# Antibody Fv variants against a clostridial ubiquitin-like domain-containing protein

Target, a ubiquitin-like domain-containing protein from Clostridia: MDQDKVIITVNFIKRNISHDLEVPLDISANELCFALFELYLPSTEESFEHYYLRTERPIALLKGDSTLREFGIRNGSIINITR

Starting Fv, numbered sequentially along each chain: VH: QVQLVQSGAEVKKPGSSVKVSCKASGYTFTSSGISWVRQAPGQGLEYLGYIEAKININNYNEKFKGRVTITADKSTSTAYMELSSLRSEDTAVYYCARELHRQPDDDDVDVWGQGTMVTVSS VL: DVVMTQSPLSLPVTLGQPASISCRSSQSLVLGDDKGFLNWFQQRPGQSPRRLIYKVSNRDSGVPDRFSGSGSGTDFTLKISRVEAEDVGVYYCMQSLQRPHTFGQGTKLEIK

Co-folded model of the target and the binder:
């Protein structure tokens, strides 16, 4: 209730699965990337710190300290993860 | 010592809502998530959903989409699960459990609350 | 959703004898080099579930060494080498690779 949240779809391309997540708009792209790695990607050597989130609606590459709101993420936005 | 303490038993009428609390202690609340699982009398375990407590990302079982809401209050280290539009088949014990961030040598649901019986009388 | 199937659903065992519980998943629980995202829980009568085994074969703290887990891919087994009276309860497997996490139906272990 304390934050604006939107429902996004996260696609794991290699696993051919999708998850709908409710995410706050006022978190950063880096915070979201870190959380997605923690929630869905078991410990790997591959670093999330250099990973850009590939999105649709809007089409973008998300990285850095700007918020999801600033990137235009909204209900129905899609994040495509190639893992 | 890690501990999850849940609110007390509830008796509800069909169509109403119930909100169960789960107070965490013995660890840094924002370092992990809280999952909710229920167990109908004499039946198995069923996962309801999850909240990541640091930045408040949710994931819900589609079976309960639209009826379950999971929230967290960092200031009190307490998670909540609210189930709306109750039916008699929602009669169950509701558990919260700590869900670890995936660590190389430890994983998933490890510590459970004591359970909260919710009875929905028809 | 990943479907988890346990067998047997009821397991009467004589004290001191071994017990074996099978769990099968509808899809592989392996990611990378990990053995699998398969956990075992014990629920004694009237109690909350307690984690016994995580990642197929790792015993949780305080779990006796008579409990062991094995398996890979889609087929997993929990073994109790010598059943004791305190082992009475229901045993559940759970996959933790995907959300929602899903459980087997449970296996009720009882002393005959």
């Amino acid at each position: 209730m304390d934050q604006d949240k939107v429902i996004i779809t996260v696609n794991f391309i290699k696993r051919n699965i999708s998850h709908d997540l409710e995410v706050p708009l006022d978190i950063s792209a880096n915070e979201l990337c870190f959380a997605l790695f923690e929630l869905y990607l078991p410990s790997t050597e591959e670093s999330f710190e250099h990973y850009y989130l590939r999105t649709e609606r809007p089409i973008a590459l998300l990285k850095g300290d700007s918020t999801l709101r600033e990137f235009g993420i909204r209900n129905g936005s899609i994040i495509n993860i190639t893992r | 010592q890690v501990q999850l303490v849940q609110s007390g038993a509830e008796v509800k009428k069909p169509g109403s809502s119930v909100k169960v609390s789960c107070k965490a202690s013995g660890y840094t609340f924002t370092s992990s998530g809280i999952s909710w699982v229920r167990q109908a009398p004499g039946q198995g375990l069923e996962y309801l959903g999850y909240i990541e407590a640091k930045i408040n990302i949710n994931n819900y079982n589609e079976k309960f989409k639209g009826r379950v809401t999971i929230t967290a209050d960092k200031s009190t280290s307490t998670a909540y699960m609210e189930l709306s539009s109750l039916r008699s088949e929602d009669t169950a014990v509701y558990y919260c459990a700590r869900e670890l961030h995936r660590q190389p040598d430890d994983d998933d649901v490890d510590v459970w609350g004591q359970g909260t019986m919710v009875t929905v009388s028809s | 959703d990943v479907v988890m199937t346990q067998s047997p659903l009821s397991l009467p065992v004589t004290l001191g004898q071994p017990a074996s519980i099978s769990c099968r998943s509808s899809q592989s629980l392996v990611l990378g080099d990990d053995k699998g995202f398969l956990n075992w829980f014990q629920q004694r009568p009237g109690q909350s579930p307690r984690r016994l085994i995580y990642k197929v074969s790792n015993r949780d703290s305080g779990v006796p060494d008579r409990f062991s887990g094995s398996g890979s891919g889609t087929d997993f087994t929990l073994k109790i080498s010598r059943v004791e009276a305190e082992d009475v309860g229901v045993y559940y497997c759970m996959q933790s690779l995907q959300r929602p996490h899903t459980f087997g139906q449970g296996t009720k272990l009882e002393i005959k």

All structures and binding outcomes here are computed predictions, not measurements.

## Design 1

With heavy-chain I57F and N58A, the Fv is predicted to bind worse than its parent, the starting sequence. In the parent, Ile57 rests against target Leu21 and Val23, while Asn58 hydrogen-bonds to target Lys5 and pairs backbones with Glu22. The variant has no reliable pose, and neither substitution can be singled out.

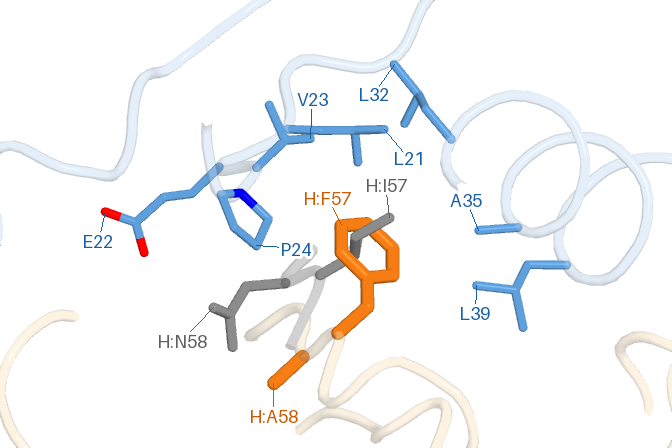
Heavy-chain I57F and N58A, with old side chains gray, new ones orange and target residues, including Leu21, Glu22 and Val23, blue. Throughout, dashed lines are the polar contacts of just the one model drawn; the text goes by what most predictions agree on, which may be fewer bonds.

## Design 2

Heavy-chain N58T decreases predicted affinity. Threonine branches close to the backbone and may disturb the pairing that Asn58 makes with target Glu22, but the modelled complex is too uncertain to confirm this.

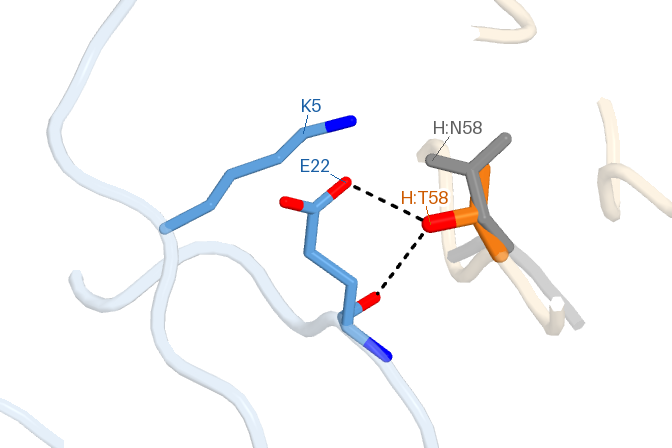
Heavy-chain N58T beside target Lys5 and Glu22.

## Design 3

Predicted affinity decreases with heavy-chain I57H and Q103H. Gln103 has no stable contact in the parent, whereas Ile57 meets target Leu21 and Val23. A polar ring may suit that hydrophobic patch poorly, though no dependable pose emerges.

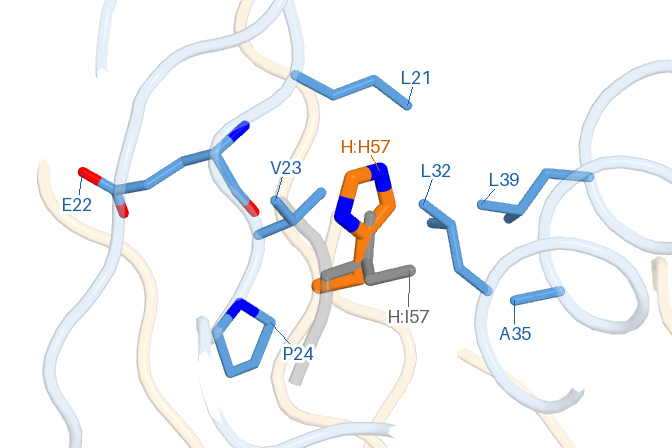
Heavy-chain I57H overlaid on the parent's pose, near target Leu21 and Val23.

## Design 4

Heavy-chain I55W and I57G give a design predicted to bind worse. Tryptophan adds bulk where Ile55 touches target Ile27, Glu31 and Ala35, and glycine removes the side chain covering target Leu21 and Val23. Either could matter, and the variant's placement is uncertain.

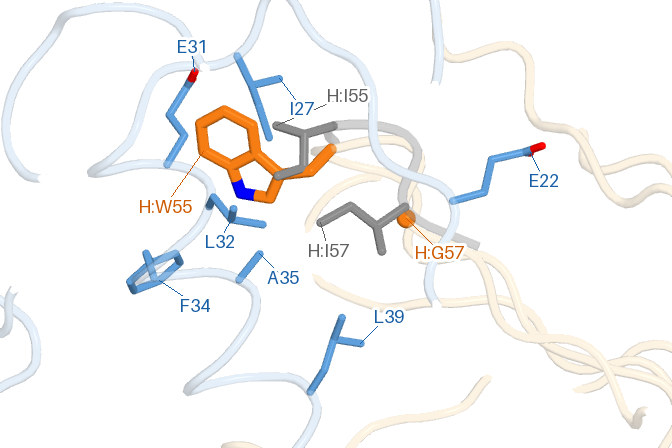
Heavy-chain I55W and I57G overlaid on the parent's pose, near target Ile27, Glu31 and Ala35.

## Design 5

Light-chain L97I leaves predicted affinity about the same. Leu97 only grazes target Arg15, and isoleucine makes no lasting contact, while light-chain Leu31 now meets that arginine. The starting sequence remains the parent.

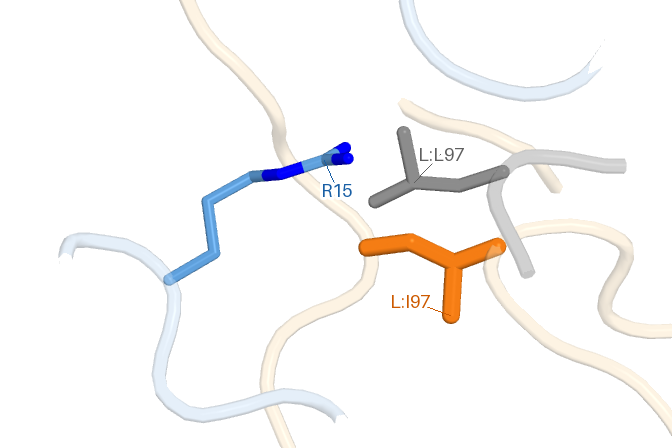
Light-chain L97I beside target Arg15.

## Design 6

Combining heavy-chain I57H with light-chain R99F decreases predicted affinity. Histidine again replaces a hydrophobic contact, and phenylalanine has no side-chain donor where Arg99 hydrogen-bonds to the backbone of target Leu39. Both are plausible costs, but there is no trustworthy pose to examine.

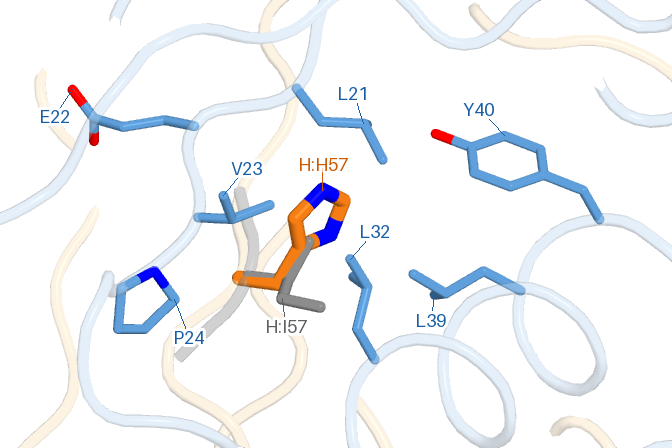
Heavy-chain I57H overlaid on the parent's pose, near target Leu21, Val23 and Leu39.

## Design 7

The Fv carrying heavy-chain Q103M and light-chain D34G is predicted to bind worse. In the parent, Gln103 has no persistent partner and Asp34 just brushes target Pro42. These sparse contacts do not explain the result, and the variant cannot be placed reliably.

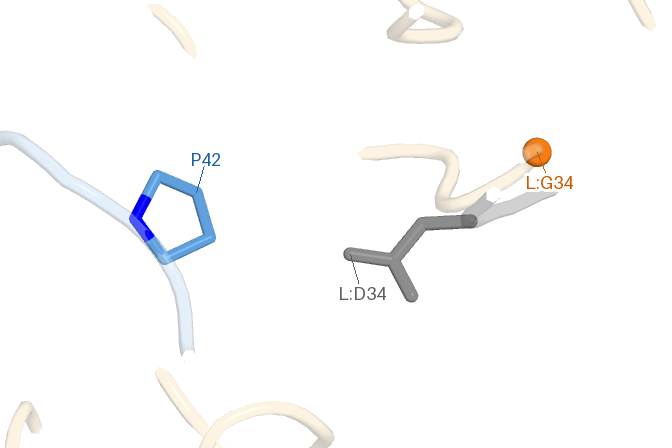
Light-chain D34G overlaid on the parent's pose, near target Pro42.

## Design 8

Heavy-chain I55Y increases predicted affinity, and this design becomes the parent. Tyrosine keeps isoleucine's contacts with target Ile27, Glu31 and Ala35, and its broad ring probably covers this largely helical surface more fully. Elsewhere, light-chain Leu31 gains contact with target Arg15.

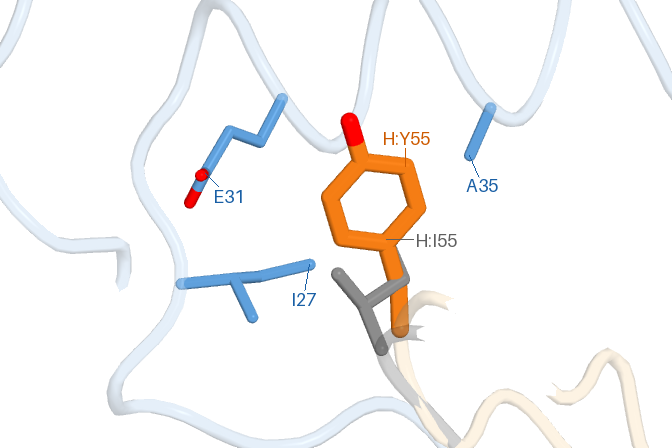
Heavy-chain I55Y with target Ile27, Glu31 and Ala35.

## Design 9

With heavy-chain N58A and N59M, the design is predicted to bind better, and both carry forward. Ala58 gives up the hydrogen bond to target Lys5 but keeps the backbone pairing with Glu22. Met59 loses asparagine's bond to the backbone of target Asp20 and lies against Leu21.

Nearby, heavy-chain Ile57 reaches target Ile27, and heavy-chain Tyr60 touches and hydrogen-bonds to target Glu22. Heavy-chain Asn56 releases target Lys5, and light-chain Leu31 leaves target Arg15. The new packing may outweigh these losses, though neither substitution can take sole credit.

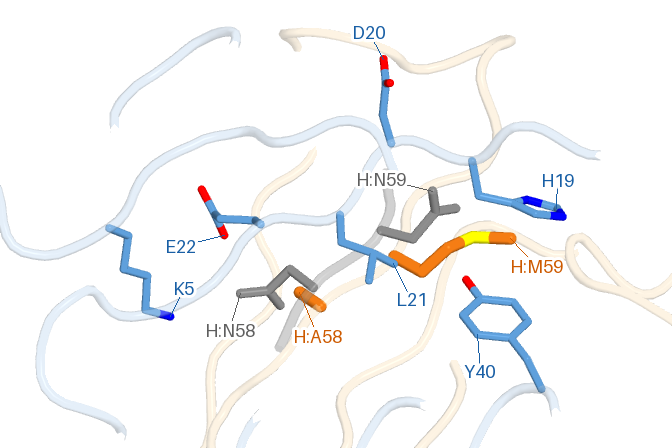
Heavy-chain N58A and N59M with target Lys5, Asp20, Leu21 and Glu22.

## Design 10

Heavy-chain I57Y and H101N sharply decrease predicted affinity. The Fv adopts a different pose: residue 57 leaves target Leu21, Val23 and Ile27 for Arg15, and residue 101 leaves target Glu38 for Arg83. Hydrogen bonds to these arginines apparently cannot replace the original interface.

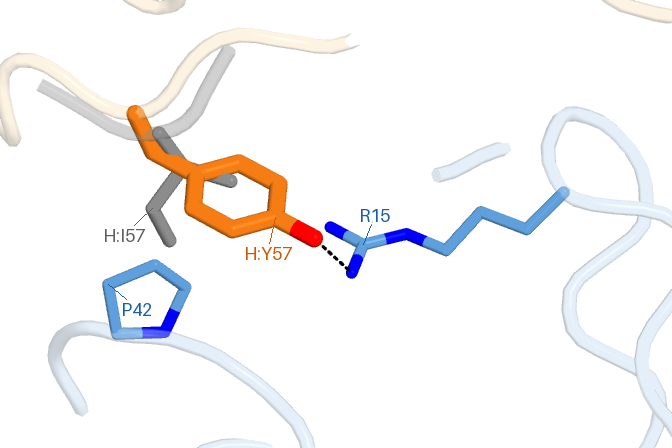
Heavy-chain I57Y near target Arg15 and Pro42, with the parent overlaid on the new pose.

## Design 11

Predicted affinity decreases with heavy-chain Y55R and A58G. Arg55 forms a salt bridge with target Glu38 and bonds to the backbone of Glu31, but loses tyrosine's contact with Ile27. Gly58 still pairs with target Glu22. Lost aromatic packing or glycine's flexibility may outweigh the new polar interactions.

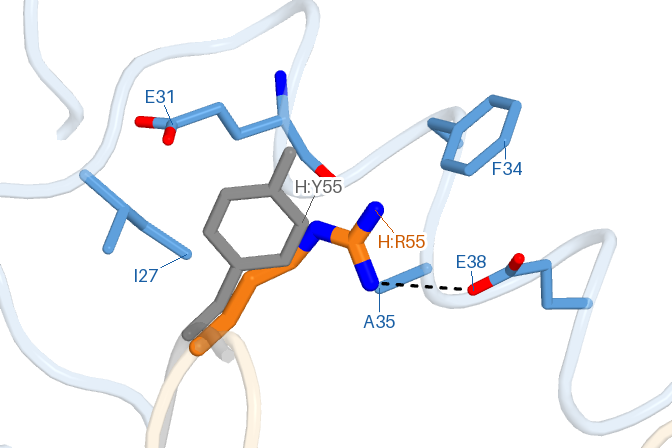
Heavy-chain Y55R with target Ile27, Glu31 and Glu38.

## Design 12

Heavy-chain P104K yields a design predicted to bind better, which becomes the parent. Neither proline nor lysine holds a steady target contact, yet heavy-chain Arg102 gains a backbone-to-backbone hydrogen bond with target Glu38. Removing proline's rigid ring may let CDR-H3 settle against the target.

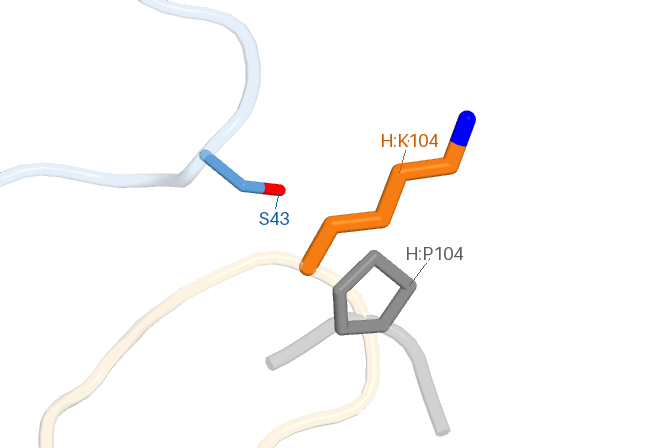
Heavy-chain P104K near target Ser43.

## Design 13

Together, heavy-chain Y55F and H101L increase predicted affinity, and both are kept. Phe55 covers target Ile27, Glu31, Phe34 and Ala35, suggesting that the hydroxyl is dispensable. Leu101 replaces histidine's hydrogen bond to target Glu38 with nonpolar contact.

Heavy-chain Arg102 now touches target Leu39 and heavy-chain Gln103 pairs backbones with target Leu41, although heavy-chain Ile57 loses target Ile27. A closer CDR-H3 fit may contribute, but the substitutions' effects cannot be separated.

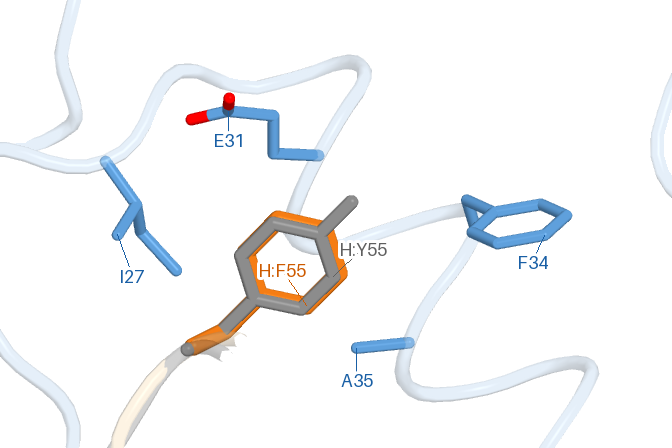
Heavy-chain Y55F with target Ile27, Glu31, Phe34 and Ala35.

## Design 14

The variant with heavy-chain L101I and K104H is predicted to bind worse. Ile101 still meets target Glu38, while His104 lacks lysine's glancing contact with it. The cost seems indirect, since heavy-chain Arg102 loses its backbone bond to target Glu38 and its packing against Leu39 and Tyr40.

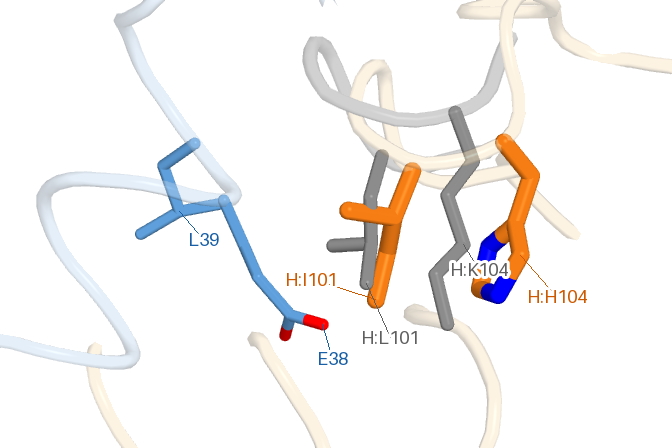
Heavy-chain L101I and K104H with target Glu38 and Leu39.

## Design 15

Heavy-chain R102P decreases predicted affinity. Arg102 pairs backbones with target Glu38 and lies along Leu39 to Pro42, of which proline retains only Leu39. Heavy-chain Gln103 also loses its backbone bond to target Leu41. Proline has no amide hydrogen and restricts the backbone, which probably disrupts this pairing.

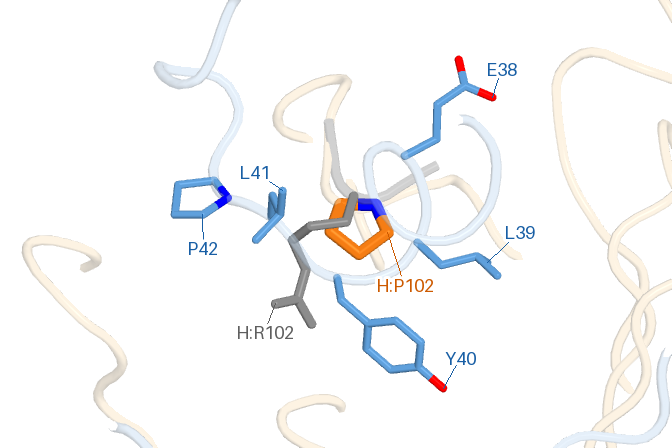
Heavy-chain R102P beside target Glu38 through Pro42.

## Design 16

With heavy-chain A58T and Q103L, the Fv is predicted to bind far worse. Thr58 keeps the backbone pairing with target Glu22 and adds a hydrogen bond to it. Leu103 touches target Glu38 and Glu45, but loses glutamine's contact with Phe37 and backbone bonds to Glu38, Leu41 and Ser43. Heavy-chain Arg102 also approaches the like-charged target Arg15. A displaced CDR-H3 is a likely cost, though threonine may contribute.

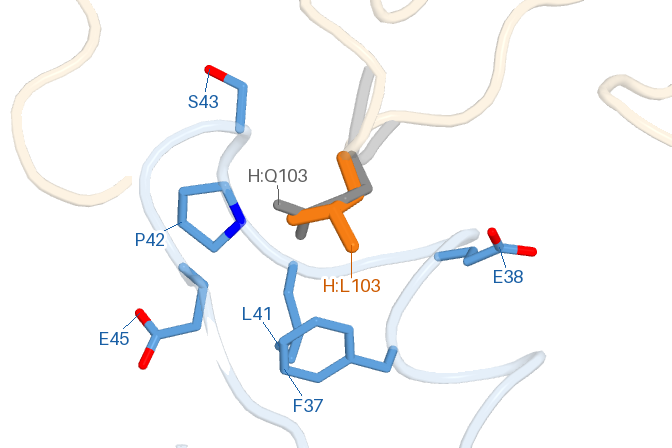
Heavy-chain Q103L with target Phe37, Glu38, Leu41, Ser43 and Glu45.

## Design 17

Predicted affinity decreases with heavy-chain D107K and light-chain L31N. Asp107 only skims target Leu39, and Lys107, Leu31 and Asn31 all lack stable target contacts. Heavy-chain Arg102 loses target Leu39 and Tyr40, so the charge reversal may act by reshaping CDR-H3.

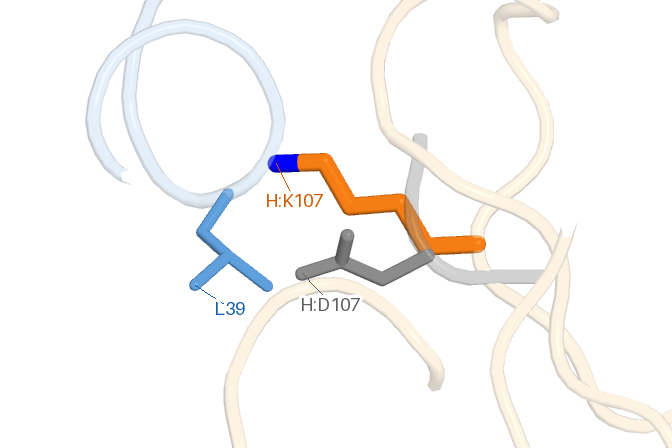
Heavy-chain D107K near target Leu39.

## Design 18

Heavy-chain N56D and Q103L produce a design predicted to bind worse. Asp56 keeps the backbone hydrogen bond to target Lys5 and adds contact with Pro24. Leu103 merely brushes target Pro42 and Ser43, without glutamine's backbone bonds. That loss echoes design 16, suggesting that the glutamine side chain helps position the loop.

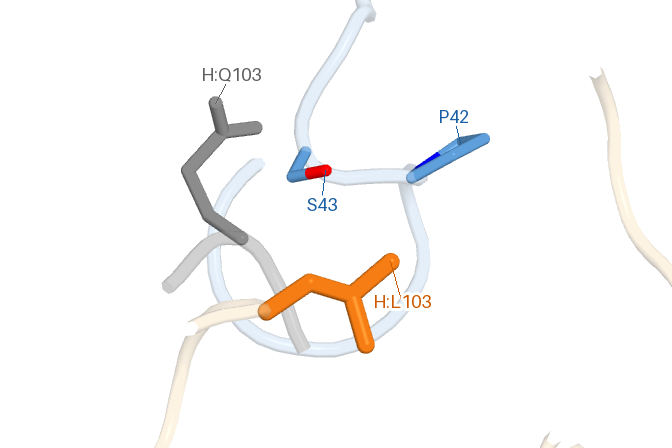
Heavy-chain Q103L near target Pro42 and Ser43, with the parent overlaid on the new pose.

## Overall best design

Design 13 ranks highest and is predicted to bind far better than the start. It carries heavy-chain I55F, N58A, N59M, H101L and P104K, with the light chain unchanged.

Final sequence: VH: QVQLVQSGAEVKKPGSSVKVSCKASGYTFTSSGISWVRQAPGQGLEYLGYIEAKFNIAMYNEKFKGRVTITADKSTSTAYMELSSLRSEDTAVYYCARELLRQKDDDDVDVWGQGTMVTVSS VL: DVVMTQSPLSLPVTLGQPASISCRSSQSLVLGDDKGFLNWFQQRPGQSPRRLIYKVSNRDSGVPDRFSGSGSGTDFTLKISRVEAEDVGVYYCMQSLQRPHTFGQGTKLEIK

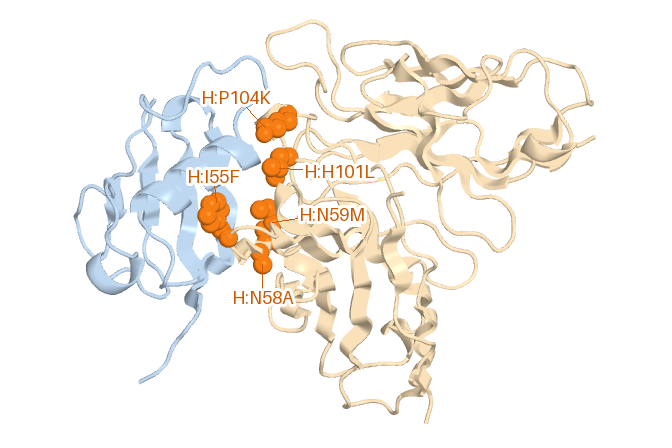
The final complex, with the target pale blue, the Fv pale orange and side chains that differ from the start as orange spheres.

## What this target wants from a binder

The predictions favor an interface carried by the heavy chain. In CDR-H2, they favor phenylalanine or tyrosine at 55 against target Ile27 and the Glu31 to Ala35 surface, and isoleucine at 57 on target Leu21 and Val23. Small Ala58 and hydrophobic Met59 are favored as a pair, preserving backbone pairing with target Glu22.

In CDR-H3, they favor a backbone able to hydrogen-bond with target Glu38, Leu41 and Ser43. The best design provides this through Arg102 and Gln103, flanked by nonpolar Leu101 and lysine in place of proline at 104.

The predictions argue against proline at heavy-chain 102 or 104 and threonine at 58. Less directly, because these come from paired substitutions, they discourage replacing heavy-chain Ile57 or Gln103. An added hydrogen bond or salt bridge does not ensure higher predicted affinity when hydrophobic packing or backbone pairing is lost.